# Shaping a nanobody against 6-carboxy-5,6,7,8-tetrahydropterin synthase

Our target is bacterial 6-carboxy-5,6,7,8-tetrahydropterin synthase: MPGVYEIYVKDHFAAAHVLKGYDGNCSNMHGHNWIVEAYIQCTKLDHLGMGIDFMDVKSAVTDVLSKLDHTTLNDLPEFCNMNPTSENVAKFLYTQLSRHLNTEHITVTKVMVFESPGCGSSYREV

Our starting binder is a 114-residue nanobody: QVQLVESGGGLVQAEGSLRLSCLVSGDVPSRNSLGWYRQAPGKQREFVARILTSGSAAYADSVRGRFTISKDNSKKTLYLQMGSLQPEDTAVYYCRLFSDGSYWGQGTQVTVSS

In silico complex, binder last:
């Protein structure tokens, strides 16, 4: 069975959100330092033994997170018809990072998003 | 330090083609990532295509199969060959270089008429 390689990158952004319909303190606008973990699968290595250069991954992550950083997530078009929960943020980031990075041999396989260090959600496709 | 100058934009009829160029000059870091982005009026800037350091290309779904990104290291130029253009492709197109941070060009306007 051929093996695959997995690349991991962690980054963060700061953003506020409010969860409409939630009973409790989360129904008020509040901010988090969001932690993002991205997982990329590679099926081939280049001549230097790399599946993908971390520079390329950081470039894509920085671009995608810059759209969220220092914003109120509820005001973004992507969240106008849904609560910007960590689950929905994880799916959004997965979709955007896939568009930036996927090639024949490289696939974004999972994104995890933590609104606090102990509480995170992930999104992947099977 | 790093300078990016886009050219090749203009007005084109639907189904037409354009080739954009981005001249990269200055003190360019040896490890970098180059790409094309675009911004339509009233919208956020969106990813179009990038060349990974490996030389592989990645594309947004909306342009895959119609656009081709390439670079010529001897001319220090990044290209975007745009085919089968549609009115929805109307935007200012920007070149980006990433290393320790992002460097952006001034943009070149592409207008696709129906």
């Amino acid at each position: 069975m051929p093996g695959v390689y997995e690349i991991y990158v962690k980054d963060h952004f700061a953003a506020a959100h409010v969860l409409k319909g939630y009973d409790g303190n989360c129904s008020n606008m509040h901010g988090h330092n969001w932690i993002v973990e991205a997982y990329i699968q590679c099926t081939k290595l280049d001549h230097l033994g790399m599946g993908i250069d971390f520079m390329d991954v950081k470039s894509a992550v920085t671009d995608v997170l810059s759209k969220l950083d220092h914003t109120t997530l509820n005001d973004l078009p992507e969240f106008c018809n849904m609560n910007p929960t960590s689950e929905n943020v994880a799916k959004f980031l997965y979709t955007q990072l896939s568009r930036h990075l996927n090639t024949e041999h490289i696939t974004v396989t999972k994104v995890m998003v933590f609104e606090s260090p102990g509480c995170g959600s992930s999104y992947r496709e099977v | 330090q790093v300078q990016l100058v886009e050219s090749g934009g203009g007005l084109v009829q639907a189904e037409g083609s354009l080739r954009l160029s981005c001249l990269v000059s200055g003190d360019v870091p040896s490890r970098n990532s180059l790409g094309w982005y675009r911004q339509a009026p009233g919208k956020q800037r969106e990813f179009v295509a990038r060349i990974l350091t490996s030389g592989s290309a990645a594309y947004a779904d909306s342009v895959r199969g119609r656009f081709t990104i390439s670079k010529d290291n001897s001319k220090k130029t990044l290209y975007l060959q745009m085919g089968s253009l549609q009115p929805e492709d109307t935007a200012v197109y920007y070149c980006r270089l990433f290393s320790d941070g992002s460097y952006w060009g001034q943009g070149t306007q592409v207008t696709v008429s129906s």

The site includes a helical stretch of the target from M55 to D63, a second helical patch around R99 and H100, and neighboring loops. At the start, the binder's CDR1 and CDR2 reach the target's acidic D53 and D56, CDR3 lies along the first helix, and the framework contacts both helices.

Nothing here is measured in a lab: every structure and every verdict is computed. Residues are numbered sequentially along each chain, not by an antibody scheme. Mutations are always in the binder, and each is compared with the parent, the best design so far.

## Round 1: R96S

We begin in CDR3 with R96S, which is predicted to be severely damaging. The arginine hydrogen-bonds to the side chain and backbone of target S59, while the serine variant has no reliable pose. Serine is probably too short to bridge that distance.

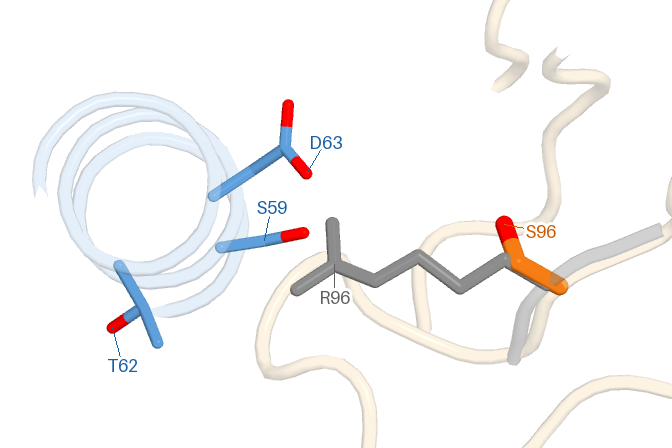
R96S, laid onto the parent's pose, near target S59, T62 and D63, with the old side chain gray, the new one orange and target residues blue. Each close-up shows one of several predicted models, with close polar atoms joined by dashes; only those that persist from model to model count as bonds in the text.

## Round 2: S33R

S33R, in CDR1, is computed to be strongly unfavorable. The serine only grazes target D56 and S59, and with arginine the complex cannot be placed confidently. A positive charge near an aspartate looks attractive, but there may be no room for it.

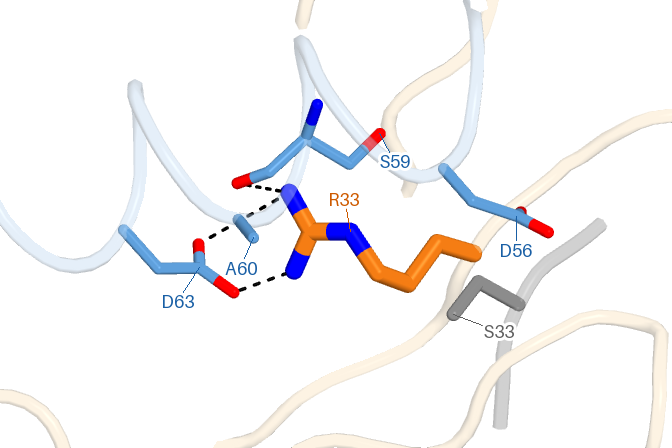
S33R beside target D56, S59, A60 and D63.

## Round 3: S33Y

With S33Y, the predicted effect is sharply negative. Again, a light touch on target D56 and S59 gives way to an uncertain pose. Two chemically different large residues fare alike, which suggests a size limit.

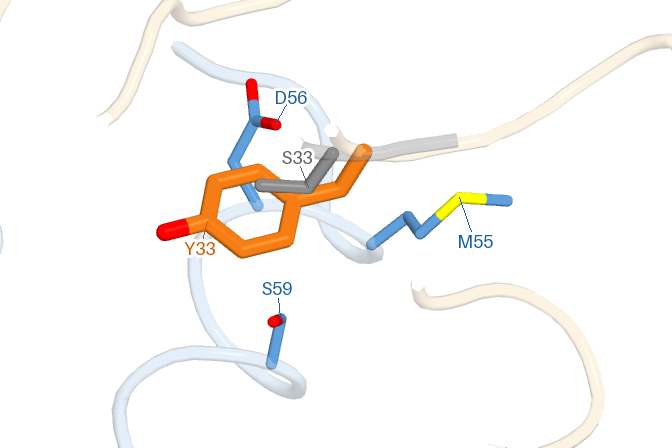
S33Y beside target M55, D56 and S59.

## Round 4: R50L

In CDR2, R50L comes out far behind in the prediction. The arginine hydrogen-bonds to target S59 and H100 and rests against A60; leucine yields no dependable pose. A purely hydrophobic side chain may suit these polar neighbors poorly.

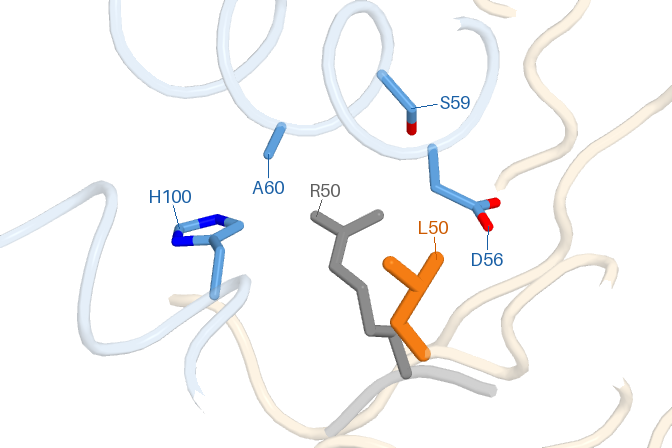
R50L near target D56, S59, A60 and H100.

## Round 5: R50T

R50T is predicted to be tolerated, about level with the parent, which we keep. Threonine gives up the arginine's hydrogen bonds and merely brushes target H100, so those bonds seem dispensable here. Its hydroxyl may suit the polar surroundings, but the contacts don't explain the result.

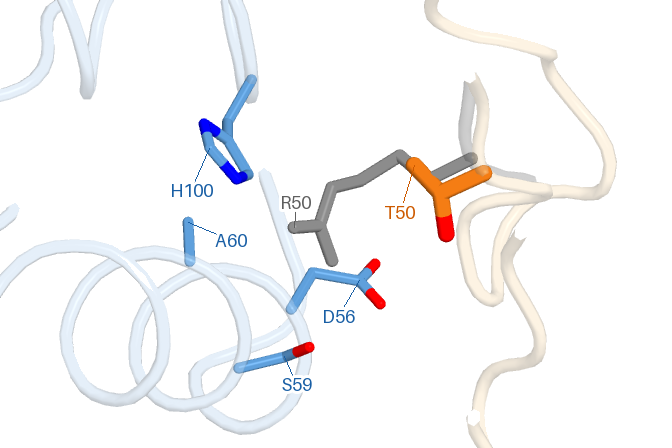
R50T near target D56, S59, A60 and H100.

## Round 6: L52F

L52F, also in CDR2, is predicted to be advantageous and becomes the parent. Leucine lies against target D56 alone, whereas phenylalanine also reaches I52, L101 and T103. The ring plausibly covers a hydrophobic patch, outweighing two losses: binder T53's hydrogen bond to target D53, and binder F98's packing against target S59.

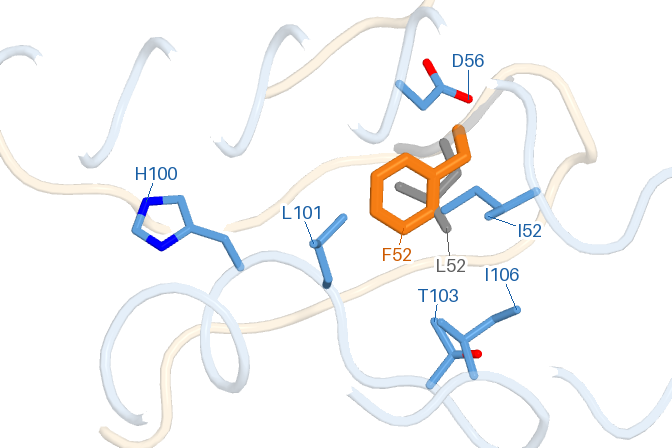
L52F among target I52, D56, H100, L101, T103 and I106.

## Round 7: R50K

R50K is computed to be about neutral, so the parent stands. In this parent, R50 forms a salt bridge with target D56 and a hydrogen bond to S59. Lysine still bonds to S59 but pairs with D63, and the pose shifts. Among other changes, binder F52 trades target I52 and T103 for A60, and binder S33 loses a hydrogen bond to D56. Gains and losses appear to cancel.

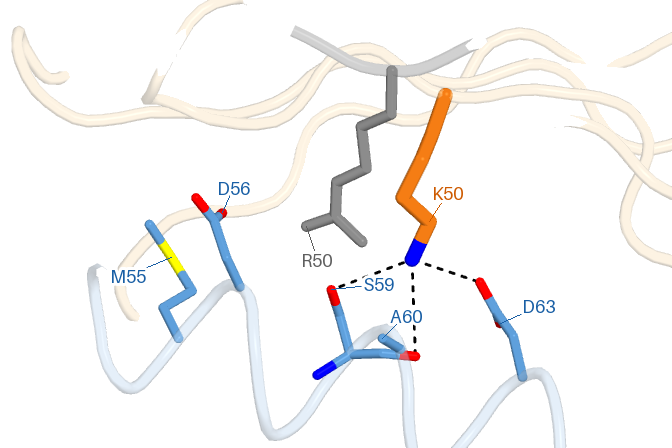
R50K near target M55, D56, S59, A60 and D63.

## Round 8: R31H

For R31H in CDR1, the prediction is essentially unchanged, and we stay with arginine. Histidine replaces the salt bridge to target D53 with a hydrogen bond and leans on M55. A polar partner for that aspartate may be enough, without a full charge.

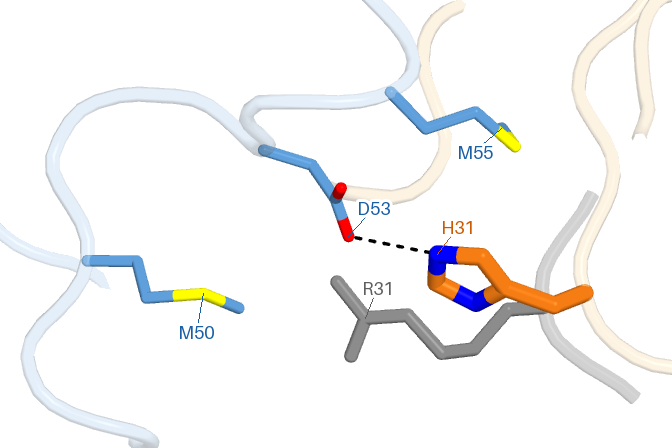
R31H beside target M50, D53 and M55.

## Round 9: S99N

S99N, in CDR3, comes out behind in the prediction. Both side chains just skim target M55, so direct contacts explain little. Elsewhere, binder T53 gains packing against target D56 while binder S33 loses its hydrogen bond there, hinting at an indirect cost.

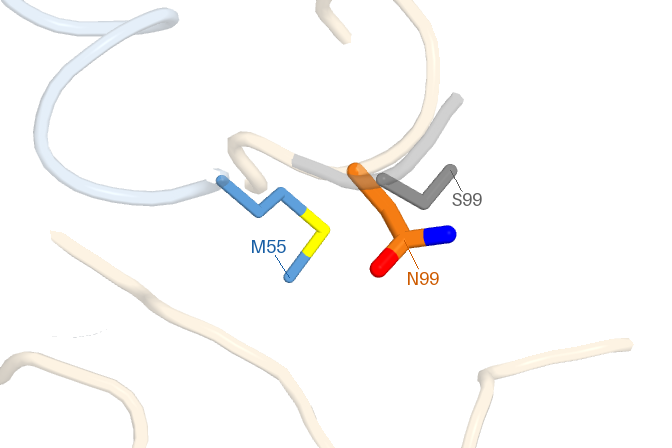
S99N next to target M55.

## Round 10: R50A

The predicted effect of R50A is strongly negative. The links to target D56 and S59 are removed, and no trustworthy pose remains. Since threonine is tolerated in the starting design, lost polarity may matter more than lost length.

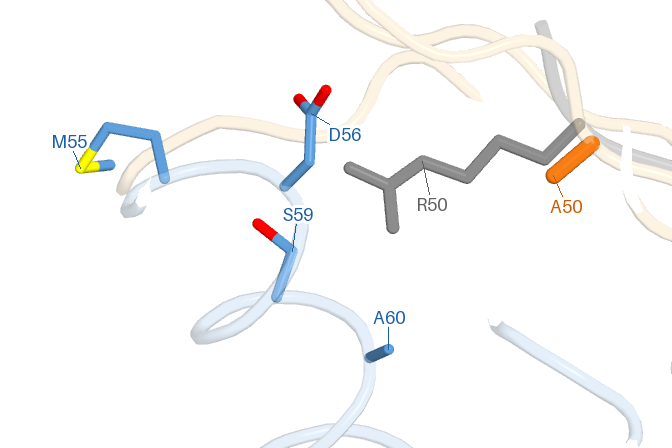
R50A near target M55, D56, S59 and A60.

## Round 11: A58W

A58W, in CDR2, is predicted to be highly damaging. Alanine sits against target L101, and tryptophan leaves the pose unresolved. The likely reason is crowding where a methyl group already meets the target.

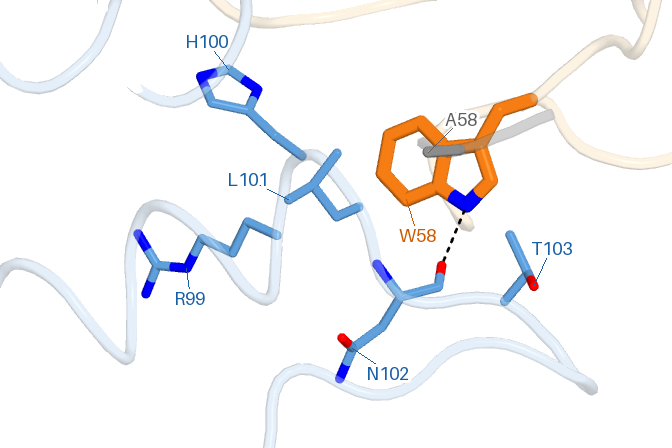
A58W facing target R99, H100, L101, N102 and T103.

## Round 12: R50L

R50L, now on the parent carrying F52, is computed to be very unfavorable. Leucine cannot replace the arginine's bonds to target D56 and S59, and the pose is again uncertain. Across the variants at this position, the polar ones hold level and the nonpolar ones fall away.

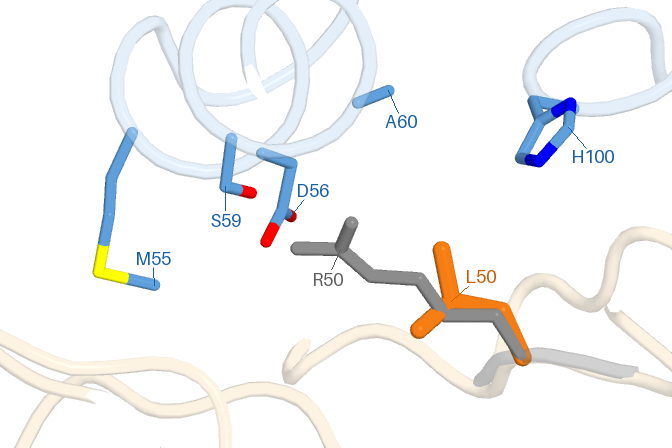
R50L, laid onto the parent's pose, near target M55, D56, S59, A60 and H100.

## Round 13: S56W

S56W, in CDR2, comes out ahead in the prediction, and we carry it forward. Serine contacts only target T103; tryptophan spreads across K44, L45, D46, T103, H105 and I106. Binder R50 and F98 also gain packing against target D56 and S59, respectively. This position seems to have room for a broad ring that buries more surface.

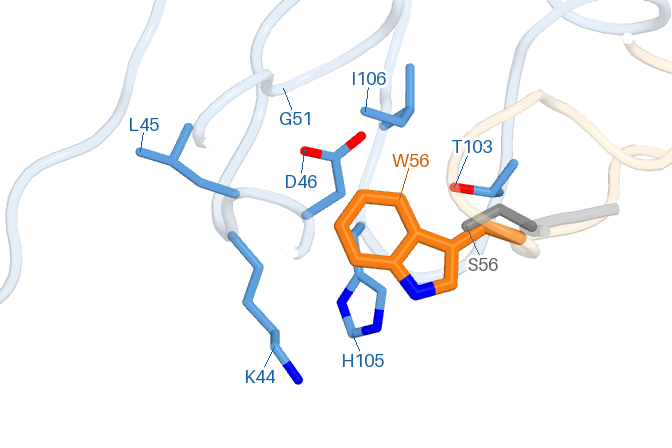
S56W among target K44, L45, D46, G51, T103, H105 and I106.

## Round 14: A58R

A58R falls far behind the parent in the prediction. Alanine's contact with target L101 gives way to a complex with no convincing pose. As with tryptophan, bulk is the probable cause.

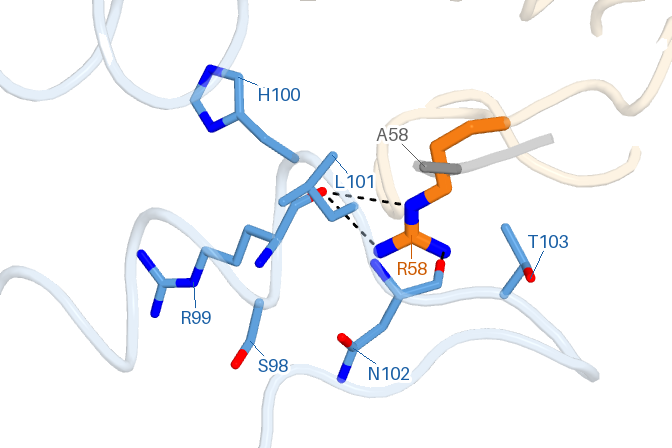
A58R facing target S98, R99, H100, L101, N102 and T103.

## Round 15: T53R

For T53R in CDR2, the predicted effect is positive, and this becomes our parent. Threonine hydrogen-bonds to target D56, while arginine forms a salt bridge with target D53. A long, positive side chain apparently suits this acidic loop well enough to repay the exchange.

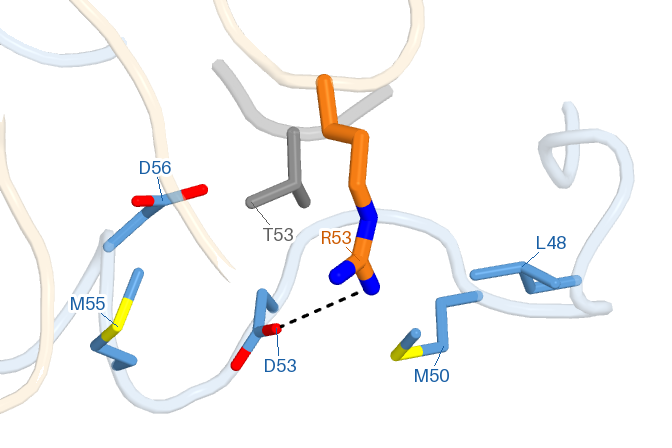
T53R near target L48, M50, D53, M55 and D56.

## Round 16: S99G

S99G is computed to be unfavorable. Serine's faint contact with target M55 disappears, which seems too little to explain the drop. Asparagine is also behind here, so serine may help shape CDR3.

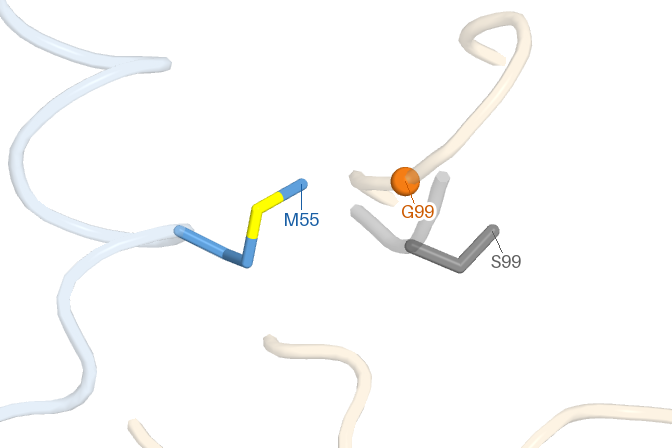
S99G next to target M55.

## Round 17: F52L

F52L, a return to the original residue, is predicted to be severely damaging. Leucine keeps target I52 and D56 but loses L101 and T103. Binder R53 picks up contacts with target D53, M55 and D56, while binder D61 loses packing against target R99. The ring's reach across the hydrophobic patch again looks important.

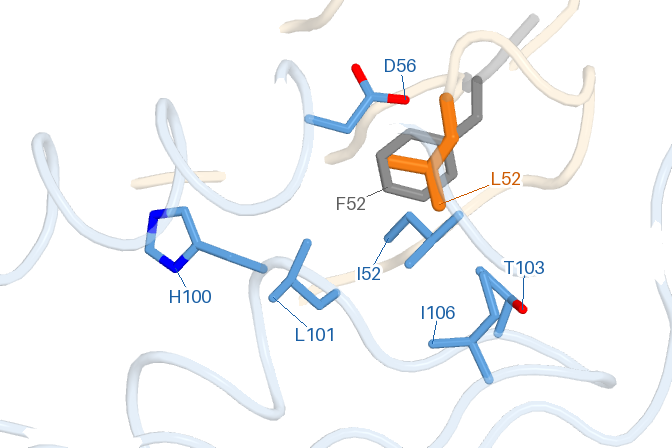
F52L among target I52, D56, H100, L101, T103 and I106.

## What this target wants from a binder

The best design, L52F/T53R/S56W, comes out far ahead of the start in the prediction, with a confidently modelled interface: QVQLVESGGGLVQAEGSLRLSCLVSGDVPSRNSLGWYRQAPGKQREFVARIFRSGWAAYADSVRGRFTISKDNSKKTLYLQMGSLQPEDTAVYYCRLFSDGSYWGQGTQVTVSS

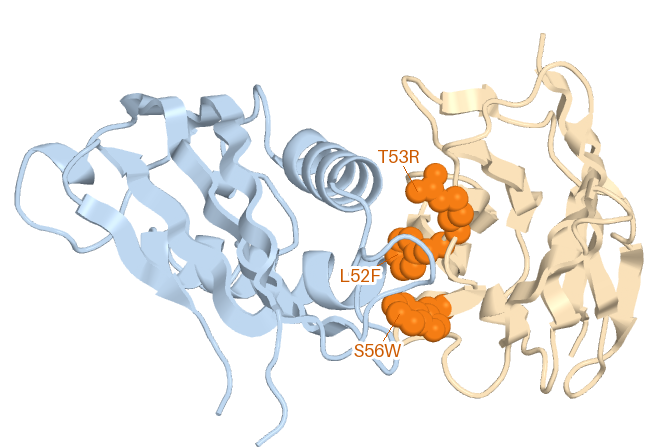
The final complex, with the target pale blue, the binder pale orange and the side chains that differ from the start as orange spheres.

The predictions favor two aromatic residues in CDR2. Binder F52 covers target I52, D56, L101 and T103, and binder W56 lies across target K44, T103, H105 and I106.

They also favor positive side chains facing the target's aspartates. Binder R31 and R53 pair with target D53, binder R50 with D56, and binder R96 with D63. There is some latitude: histidine is tolerated at 31, and lysine or threonine at 50, each in the parent where it is tried.

The framework contributes too, though no round tests it: binder Y37 hydrogen-bonds to target D63, F47 rests on target R99 and H100, and D61 forms a salt bridge with R99.

Finally, the predictions favor keeping binder S33 and A58 small and leaving S99 alone. Avoid bulk at 33 and 58, leucine or alanine at 50, and shrinking F52 to leucine or R96 to serine.